Designing a minibinder for the Spo0A C-terminal domain

The target is a sporulation initiation factor Spo0A C-terminal domain-containing protein from Bacillota.

Target sequence: MDRLSGMLLDMGITPDLKGFECIKIGVSMLVAKKTEYTSMTKDLYPDIAKITGTTSSGVERSIRYARKKAIAQDHGEIYETIGVSPYTTNLSNVQFLHCIAYRIIQKEREERS

Starting binder: MTKEEFKKRFHDIMILKVKADKLILEAPEKPGLEKKYEKASKEADKRLNELEELVKNEPDMPAKELEAFKKKDYLETKKKILG

Structure prediction before any mutation:
Amino acid sequence: MDRLSGMLLDMGITPDLKGFECIKIGVSMLVAKKTEYTSMTKDLYPDIAKITGTTSSGVERSIRYARKKAIAQDHGEIYETIGVSPYTTNLSNVQFLHCIAYRIIQKEREERS
Amino acid sequence: MTKEEFKKRFHDIMILKVKADKLILEAPEKPGLEKKYEKASKEADKRLNELEELVKNEPDMPAKELEAFKKKDYLETKKKILG
């Protein structure tokens, strides 16, 4: 199991959620581009939609549902997984994806050193 | 704003937030709860943003102590309401 899939499972985001694939693709793109995306609606979501065969608004809703469900069932796993707490920051889709991407970038750098 | 005023307001917001979380966790079994969740969640988010903005520039607010309080209050409220 790759690191990203493991992180999502640790936060309670399971493969049966439509958002699971959307988040994996979106975070992978952010990691590859060092988070250079500047607009979720003009750039990132359309790219995810093309790969998943859906619409940008469908991508947004799928990610939002997965994120909100993870927050709802959270007992500390989100902080342990990505280093931010949902009670101190209202996490938007943008912030949620970026936090995951930064954590992966950090972990990959630590493993290569 | 005093530390005690912050703690009271934060706790009230966590109750609202966790009650909203209960709705989305129950939504697969009960039609209509997702819309109730969205409304309640937006209200809780709004109140948290407003509270954090009020204390953002408070030089005398003990940030580390408040972070410890927030974590404890959030987790305890989830246990109390969600089990």

None of these binders has been made or tested; all structures and binding effects are predictions.

Problem: In the first round, how does predicted binding shift, if at all, with D21A and L48R?

Solution: It shifts sharply downward. The binder's Asp21, in helix 1, originally rests against target Ala72, while Leu48, in helix 2, grazes target Tyr87 and Asn90. The variant cannot be placed reliably, and either mutation could be responsible.

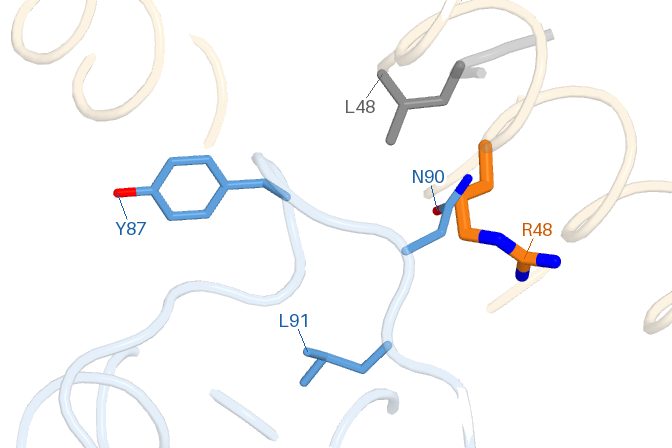
L48R near target Tyr87, Asn90 and Leu91, laid onto the earlier pose, with the old side chain gray, the new one orange and target residues blue. Dashes in these pictures mark polar contacts in a single prediction; the discussion ignores those that don't recur across predictions.

Problem: Do K17F and S41R improve predicted affinity?

Solution: No, it drops steeply. Before the change, binder Lys17 in helix 1 brushes target Pro86, and Ser41 in helix 2 hydrogen-bonds to target Lys68. Afterward the pose is uncertain. An arginine facing that lysine could repel it, though the bulky Phe17 may also contribute.

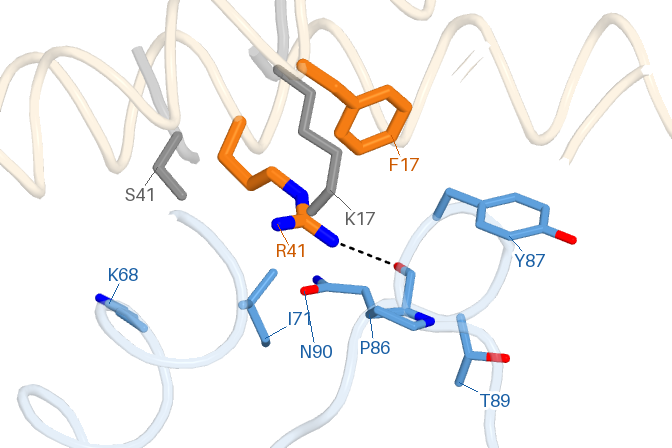
S41R and K17F with target residues including Lys68, Pro86 and Asn90.

Problem: Is modelled binding preserved, improved or reduced following L25V and D45E?

Solution: Reduced, and no dependable pose emerges. Binder Leu25, in helix 1, normally covers target Ala72 and Gln73, and Asp45, in helix 2, meets target Asn90 with a backbone hydrogen bond. Valine may reach too little, or glutamate too far.

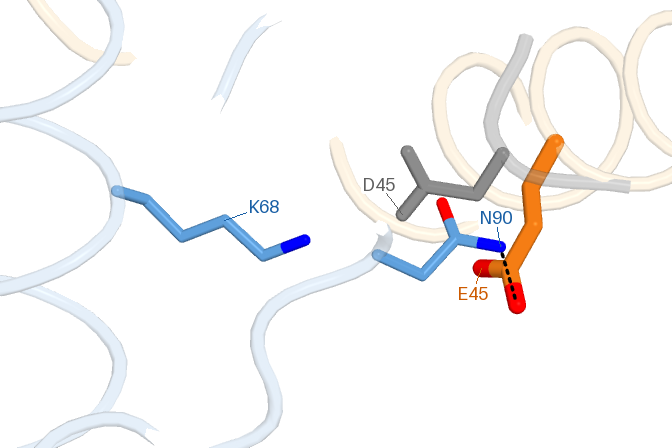
D45E beside target Lys68 and Asn90.

Problem: Would you keep or drop the variant with P28A and K71D?

Solution: Either way; predicted binding hardly shifts. The binder's loop residue 28 gains a faint touch on target Lys69, and its residue 71, in helix 3, moves from target Tyr87 to Thr88. Other contacts come and go, perhaps cancelling out. The starting design stays.

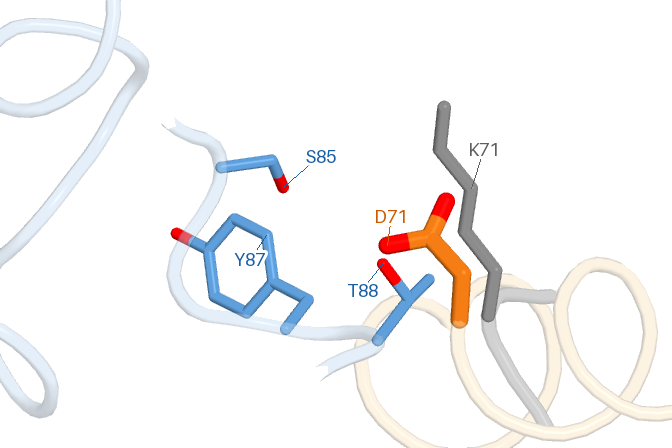
K71D near target Ser85, Tyr87 and Thr88, with the old binder laid onto the new pose.

Problem: Is the variant with S41D and E67N expected to bind less well than the best design so far?

Solution: No, it is expected to bind better, and both mutations carry forward. Binder Asp41 replaces serine's hydrogen bond to target Lys68 with a salt bridge, while residue 67, in helix 3, lets go of target Thr88. Pairing opposite charges is the likeliest benefit, although neither mutation is tried alone.

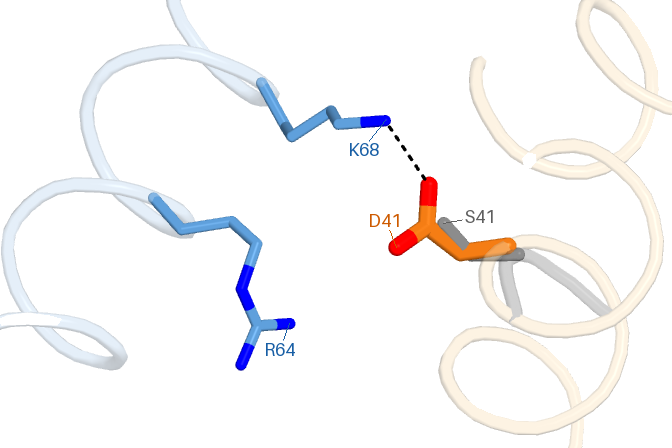
S41D with target Arg64 and Lys68, the old binder laid onto the new pose.

Problem: Would D21I and K70L tighten or loosen the modelled grip?

Solution: Loosen it greatly, leaving the binder's position unclear. In the best design so far, Asp21 lies against target Ala72, and Lys70, in helix 3, skims target Tyr87. This is another setback involving loss of Asp21, which hints that a nonpolar replacement suits that spot poorly.

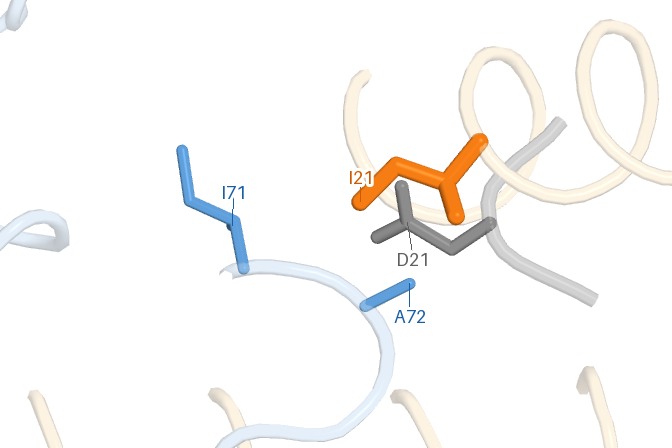
D21I beside target Ile71 and Ala72.

Problem: Which way do E52T and K70F move predicted binding?

Solution: Upward, giving a new best design. Binder Thr52, in helix 2, gives up glutamate's faint contact with target Asn90. Phe70 spreads across target Tyr87, Thr88 and Thr89, a loop that lysine only skimmed. A broad nonpolar ring plausibly suits this surface, but Thr52 may share the credit.

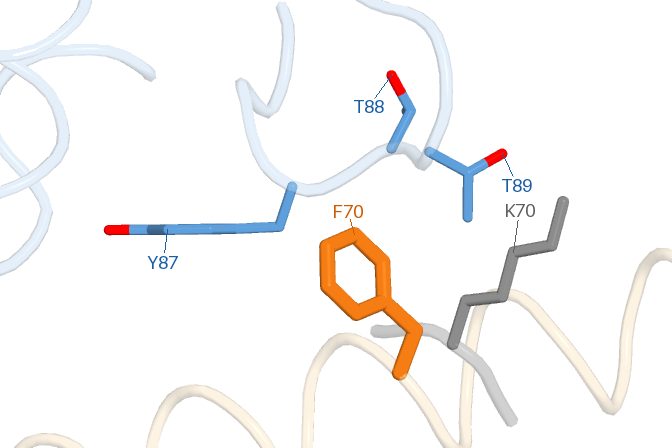
K70F with target Tyr87, Thr88 and Thr89.

Problem: Could you tell me whether I24G and Y37V improve computed affinity?

Solution: No, it is about steady, and neither is kept. Binder Ile24 (helix 1) and Tyr37 (helix 2) both lean on target Tyr65, whereas their smaller replacements only graze the target. The binder shifts, bringing its Phe10 and Met14 onto target Tyr87 and its Asp21 into a salt bridge with target Lys68, which may compensate.

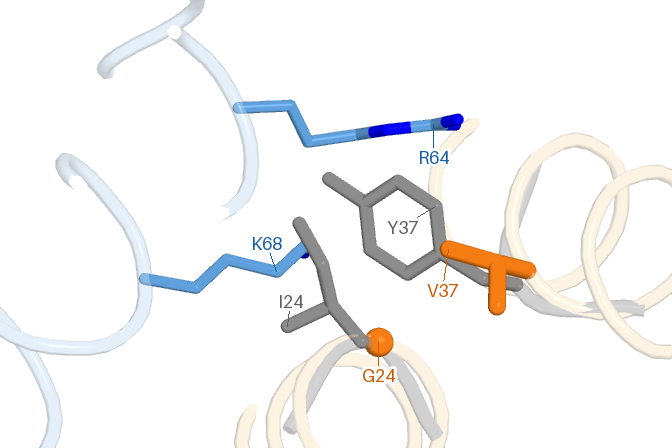
I24G and Y37V near target Arg64 and Lys68, with the old binder laid onto the new pose.

Problem: After D21E and P28I, is predicted binding preserved, improved or reduced?

Solution: Greatly reduced, with no trustworthy pose. Binder Asp21 starts against target Ala72 and Pro28 just reaches target Lys69. Glutamate keeps the charge but adds length, and isoleucine could alter the loop's shape. Alanine at 28 was tolerated earlier, so proline itself seems dispensable.

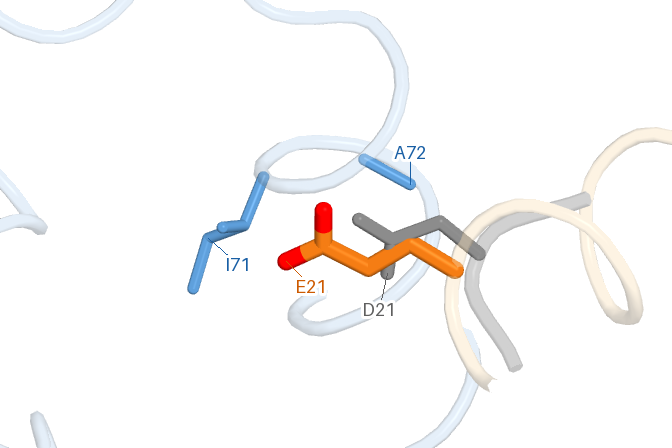
D21E beside target Ile71 and Ala72.

Problem: Should the variant with D21E and N67E be kept or dropped?

Solution: Drop it; predicted binding suffers. Binder Glu21 still meets target Ala72, while the restored Glu67 loses asparagine's light touch on target Thr89. Binder Lys78, in helix 3, also loses contact with target Ala72 and a hydrogen bond to the backbone of target Asp74. The longer Glu21 may disturb this shared patch.

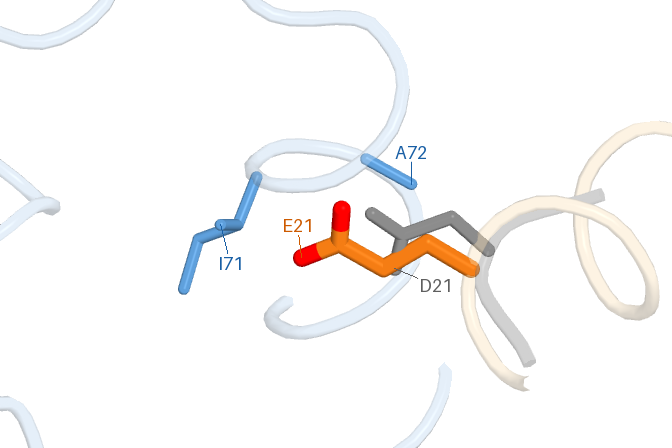
D21E with target Ile71 and Ala72.

Problem: Does the variant with L48S and F70Q bind less well than the best design so far in the prediction?

Solution: No, about as well, and it is not adopted. Binder Ser48 no longer brushes target Thr89, and Gln70 abandons phenylalanine's contacts with the Tyr87 loop. Binder Lys71 picks up target Thr88, perhaps making up for this. The ring at 70 appears not to be essential.

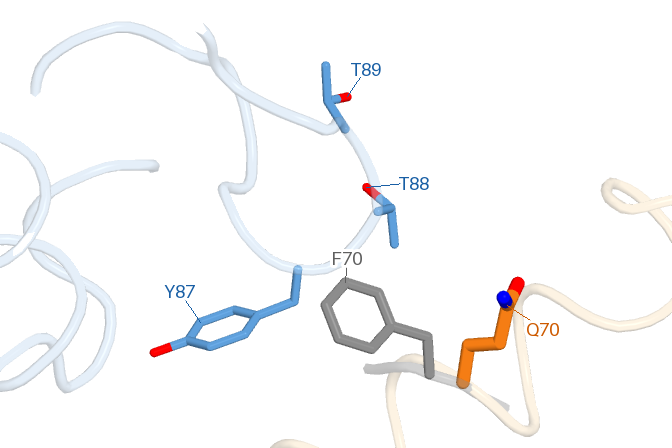
F70Q near target Tyr87, Thr88 and Thr89.

Problem: Are D21E and F70M expected to tighten or loosen the grip?

Solution: Loosen it. Binder Glu21 keeps the contact with target Ala72, but Met70 only grazes target Thr88, where phenylalanine covered Tyr87 through Thr89. The thinner coverage could matter, yet D21E has also accompanied earlier declines.

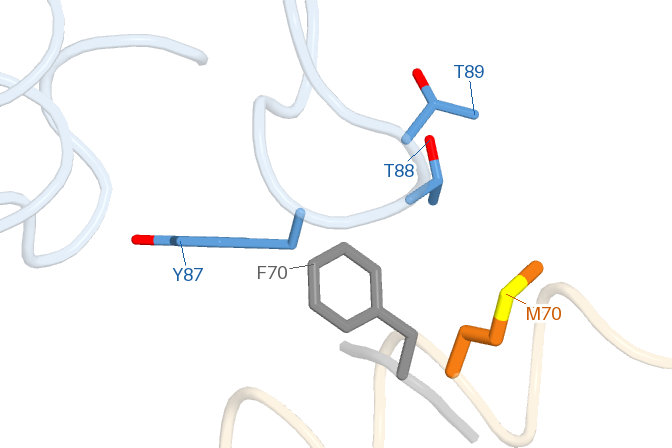
F70M near target Tyr87, Thr88 and Thr89.

Problem: How does modelled binding shift with N67Y and Y74F?

Solution: Far downward, and the pose becomes unreliable. In the binder's helix 3, Asn67 lightly touches target Thr89 and Tyr74 lies against target Tyr87. Phenylalanine lacks the hydroxyl that could explain the starting design's hydrogen bond to target Asp74. That loss, or added bulk at 67, may be the cause.

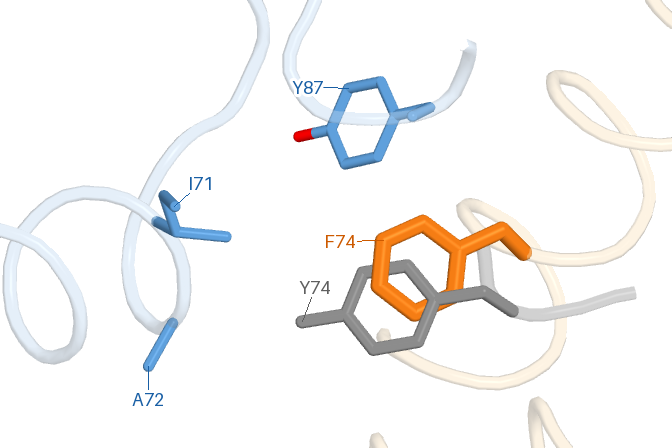
Y74F with target Ile71, Ala72 and Tyr87.

Problem: Do L48A and F70M improve the predicted affinity for the target?

Solution: Yes, and this becomes the best design so far. Binder Ala48 sits against target Asn90, where leucine only brushed Thr89, and Met70 keeps hold of target Tyr87 and Thr88. The binder shifts: its Ile24 moves from target Tyr65 to Ala72, and its loop residue Glu29 hydrogen-bonds to the backbone of target Lys18. The small alanine may allow this seating. Since F70M fared worse alongside D21E, its partner mutation seems to matter.

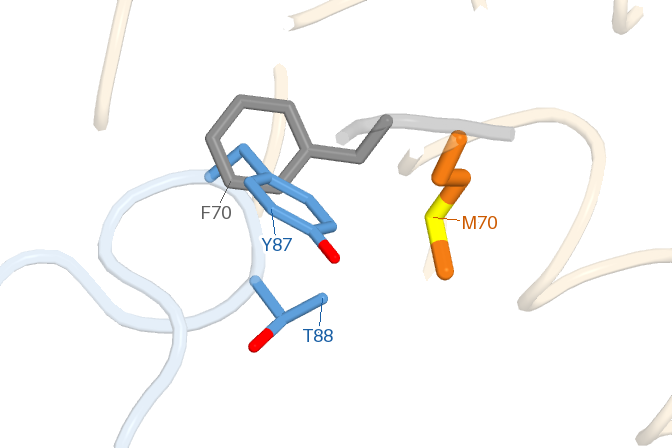
F70M with target Tyr87 and Thr88, the old binder laid onto the new pose.

Problem: Is expected binding preserved, improved or reduced following M70D and K71D?

Solution: Heavily reduced. Binder Asp70 loses methionine's contacts with target Tyr87 and Thr88, although Asp71 hydrogen-bonds to target Ser85 and presses closer to Tyr87. The pose shifts, and binder Glu29 leaves target Lys18. K71D was tolerated earlier, so Asp70, or the adjacent negative charges, is the likelier problem.

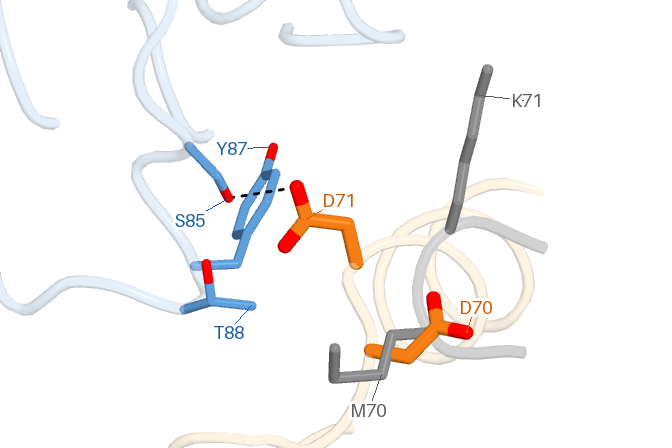
K71D and M70D near target Ser85, Tyr87 and Thr88.

Problem: Would you keep or drop E29L with L82Y?

Solution: Either way; computed binding is about the same, so the best design so far stands. Binder Leu29 loses glutamate's contacts with target Lys18 and Tyr65. In helix 3, Tyr82 goes beyond leucine's faint touch on target Ala72, hydrogen-bonding to its backbone and resting against target His75. The gain may offset the loss.

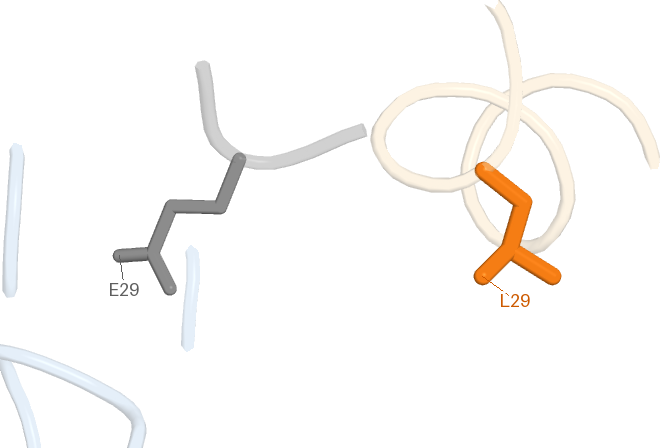
E29L, with the old binder laid onto the new pose and no target residue close enough to draw.

Problem: Is the variant with A48Q and K78T predicted to bind less well than the best design so far?

Solution: Yes, much less well, and it cannot be placed with confidence. Binder Ala48 fits against target Asn90, and Lys78 hydrogen-bonds to the backbone of target Ile71, Ala72 and Asp74, at a helix end. Lysine's long, positive side chain suits backbone oxygens there. Threonine probably cannot reach them, and glutamine may crowd Asn90.

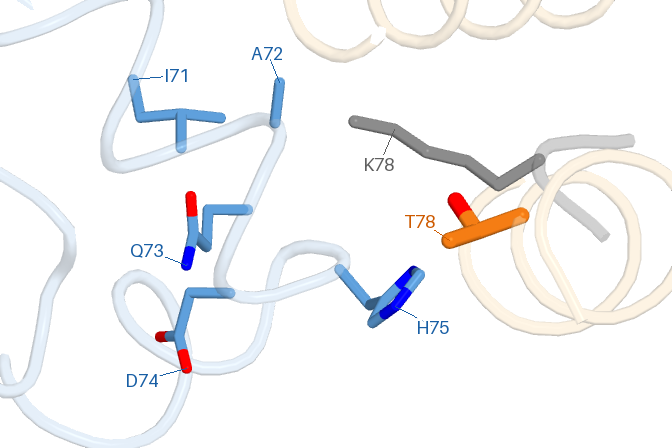
K78T with target Ile71 through His75.

Problem: Would D21E and Y37F tighten or loosen the predicted grip?

Solution: Loosen it. Binder Glu21 stays on target Ala72, and Phe37 adds target Lys68 to its contact with Tyr65. However, the binder shifts, its Glu29 releases target Lys18, and its Lys17 approaches the like-charged target Lys68. These changes may outweigh the added contact.

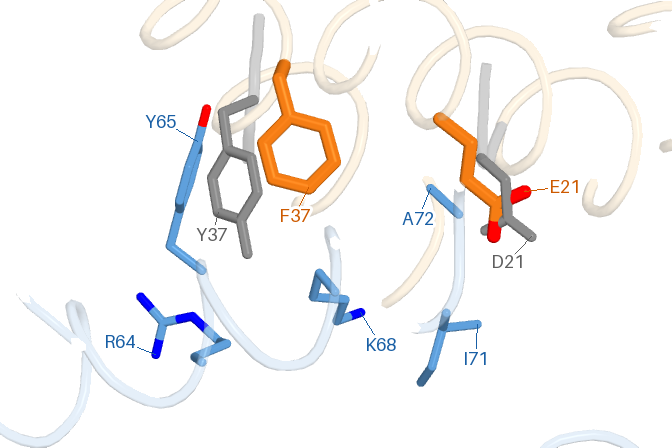
Y37F and D21E with target residues including Tyr65, Lys68 and Ala72.

Problem: What happens to computed binding with M14W and D45E?

Solution: It falls sharply. Binder Met14, in helix 1, grazes target Tyr87, and Asp45 forms a salt bridge with target Lys68. Neither replacement holds a steady contact. Glutamate keeps the charge, so its length may be the difficulty, though the large tryptophan could also interfere.

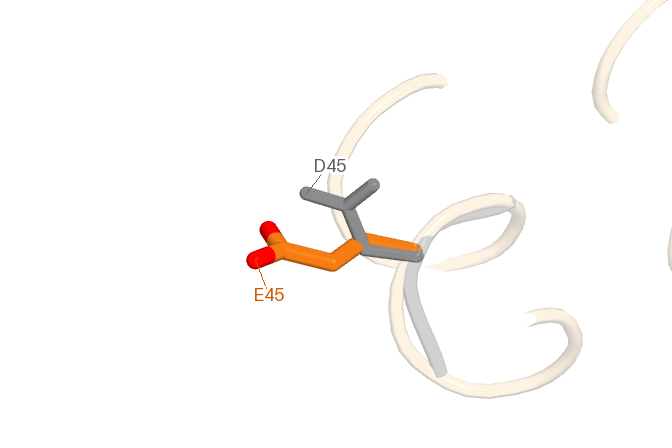
D45E, with the old binder laid onto the new pose and no target residue close enough to draw.

The best design overall comes from round 14 and differs from the start by S41D, L48A, E52T, E67N and K70M. It is predicted to bind far better than the start, with a confidently modelled interface.

Final binder: MTKEEFKKRFHDIMILKVKADKLILEAPEKPGLEKKYEKADKEADKRANELTELVKNEPDMPAKELNAFMKKDYLETKKKILG

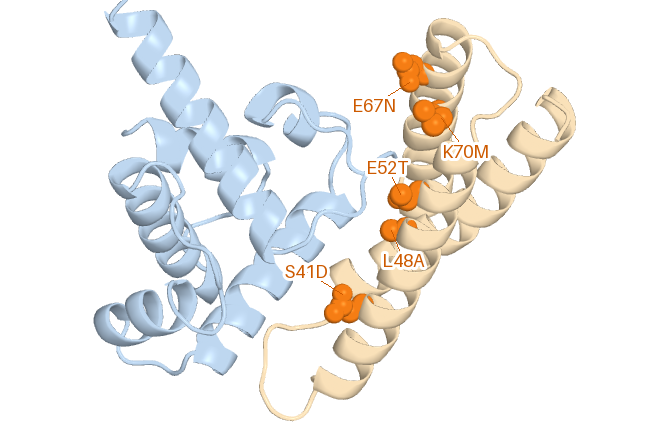
The final complex, with the target pale blue, the binder pale orange and the side chains that differ from the start as orange spheres.

The predictions favor short acidic side chains facing the target's basic patch: binder Asp41 pairs with target Arg64 and Lys68, and Asp45 with Lys68. Along the same target helix, binder Tyr37 covers Tyr65, while Asp21, Ile24 and Leu25 gather around Ala72. Binder Lys78 supplies a long hydrogen-bond donor at that helix's end, with Tyr74 bonding to target Asp74 and Leu75 against target His75.

At the target's loop from Tyr87 to Asn90, they favor the binder's aromatic Tyr74, methionine or phenylalanine at 70, a small alanine at 48 and a hydrogen bond from Asn49. Contacts from binder positions 24, 29, 37 and 70 appear exchangeable when others take their place.

The predictions argue against replacing binder Asp21, even with glutamate, and against glutamate at 45, arginine at 41, long polar side chains at 48, aspartates at both 70 and 71, or losing Tyr74's hydroxyl or Lys78's reach. Every round changes two residues, so these preferences remain inferences.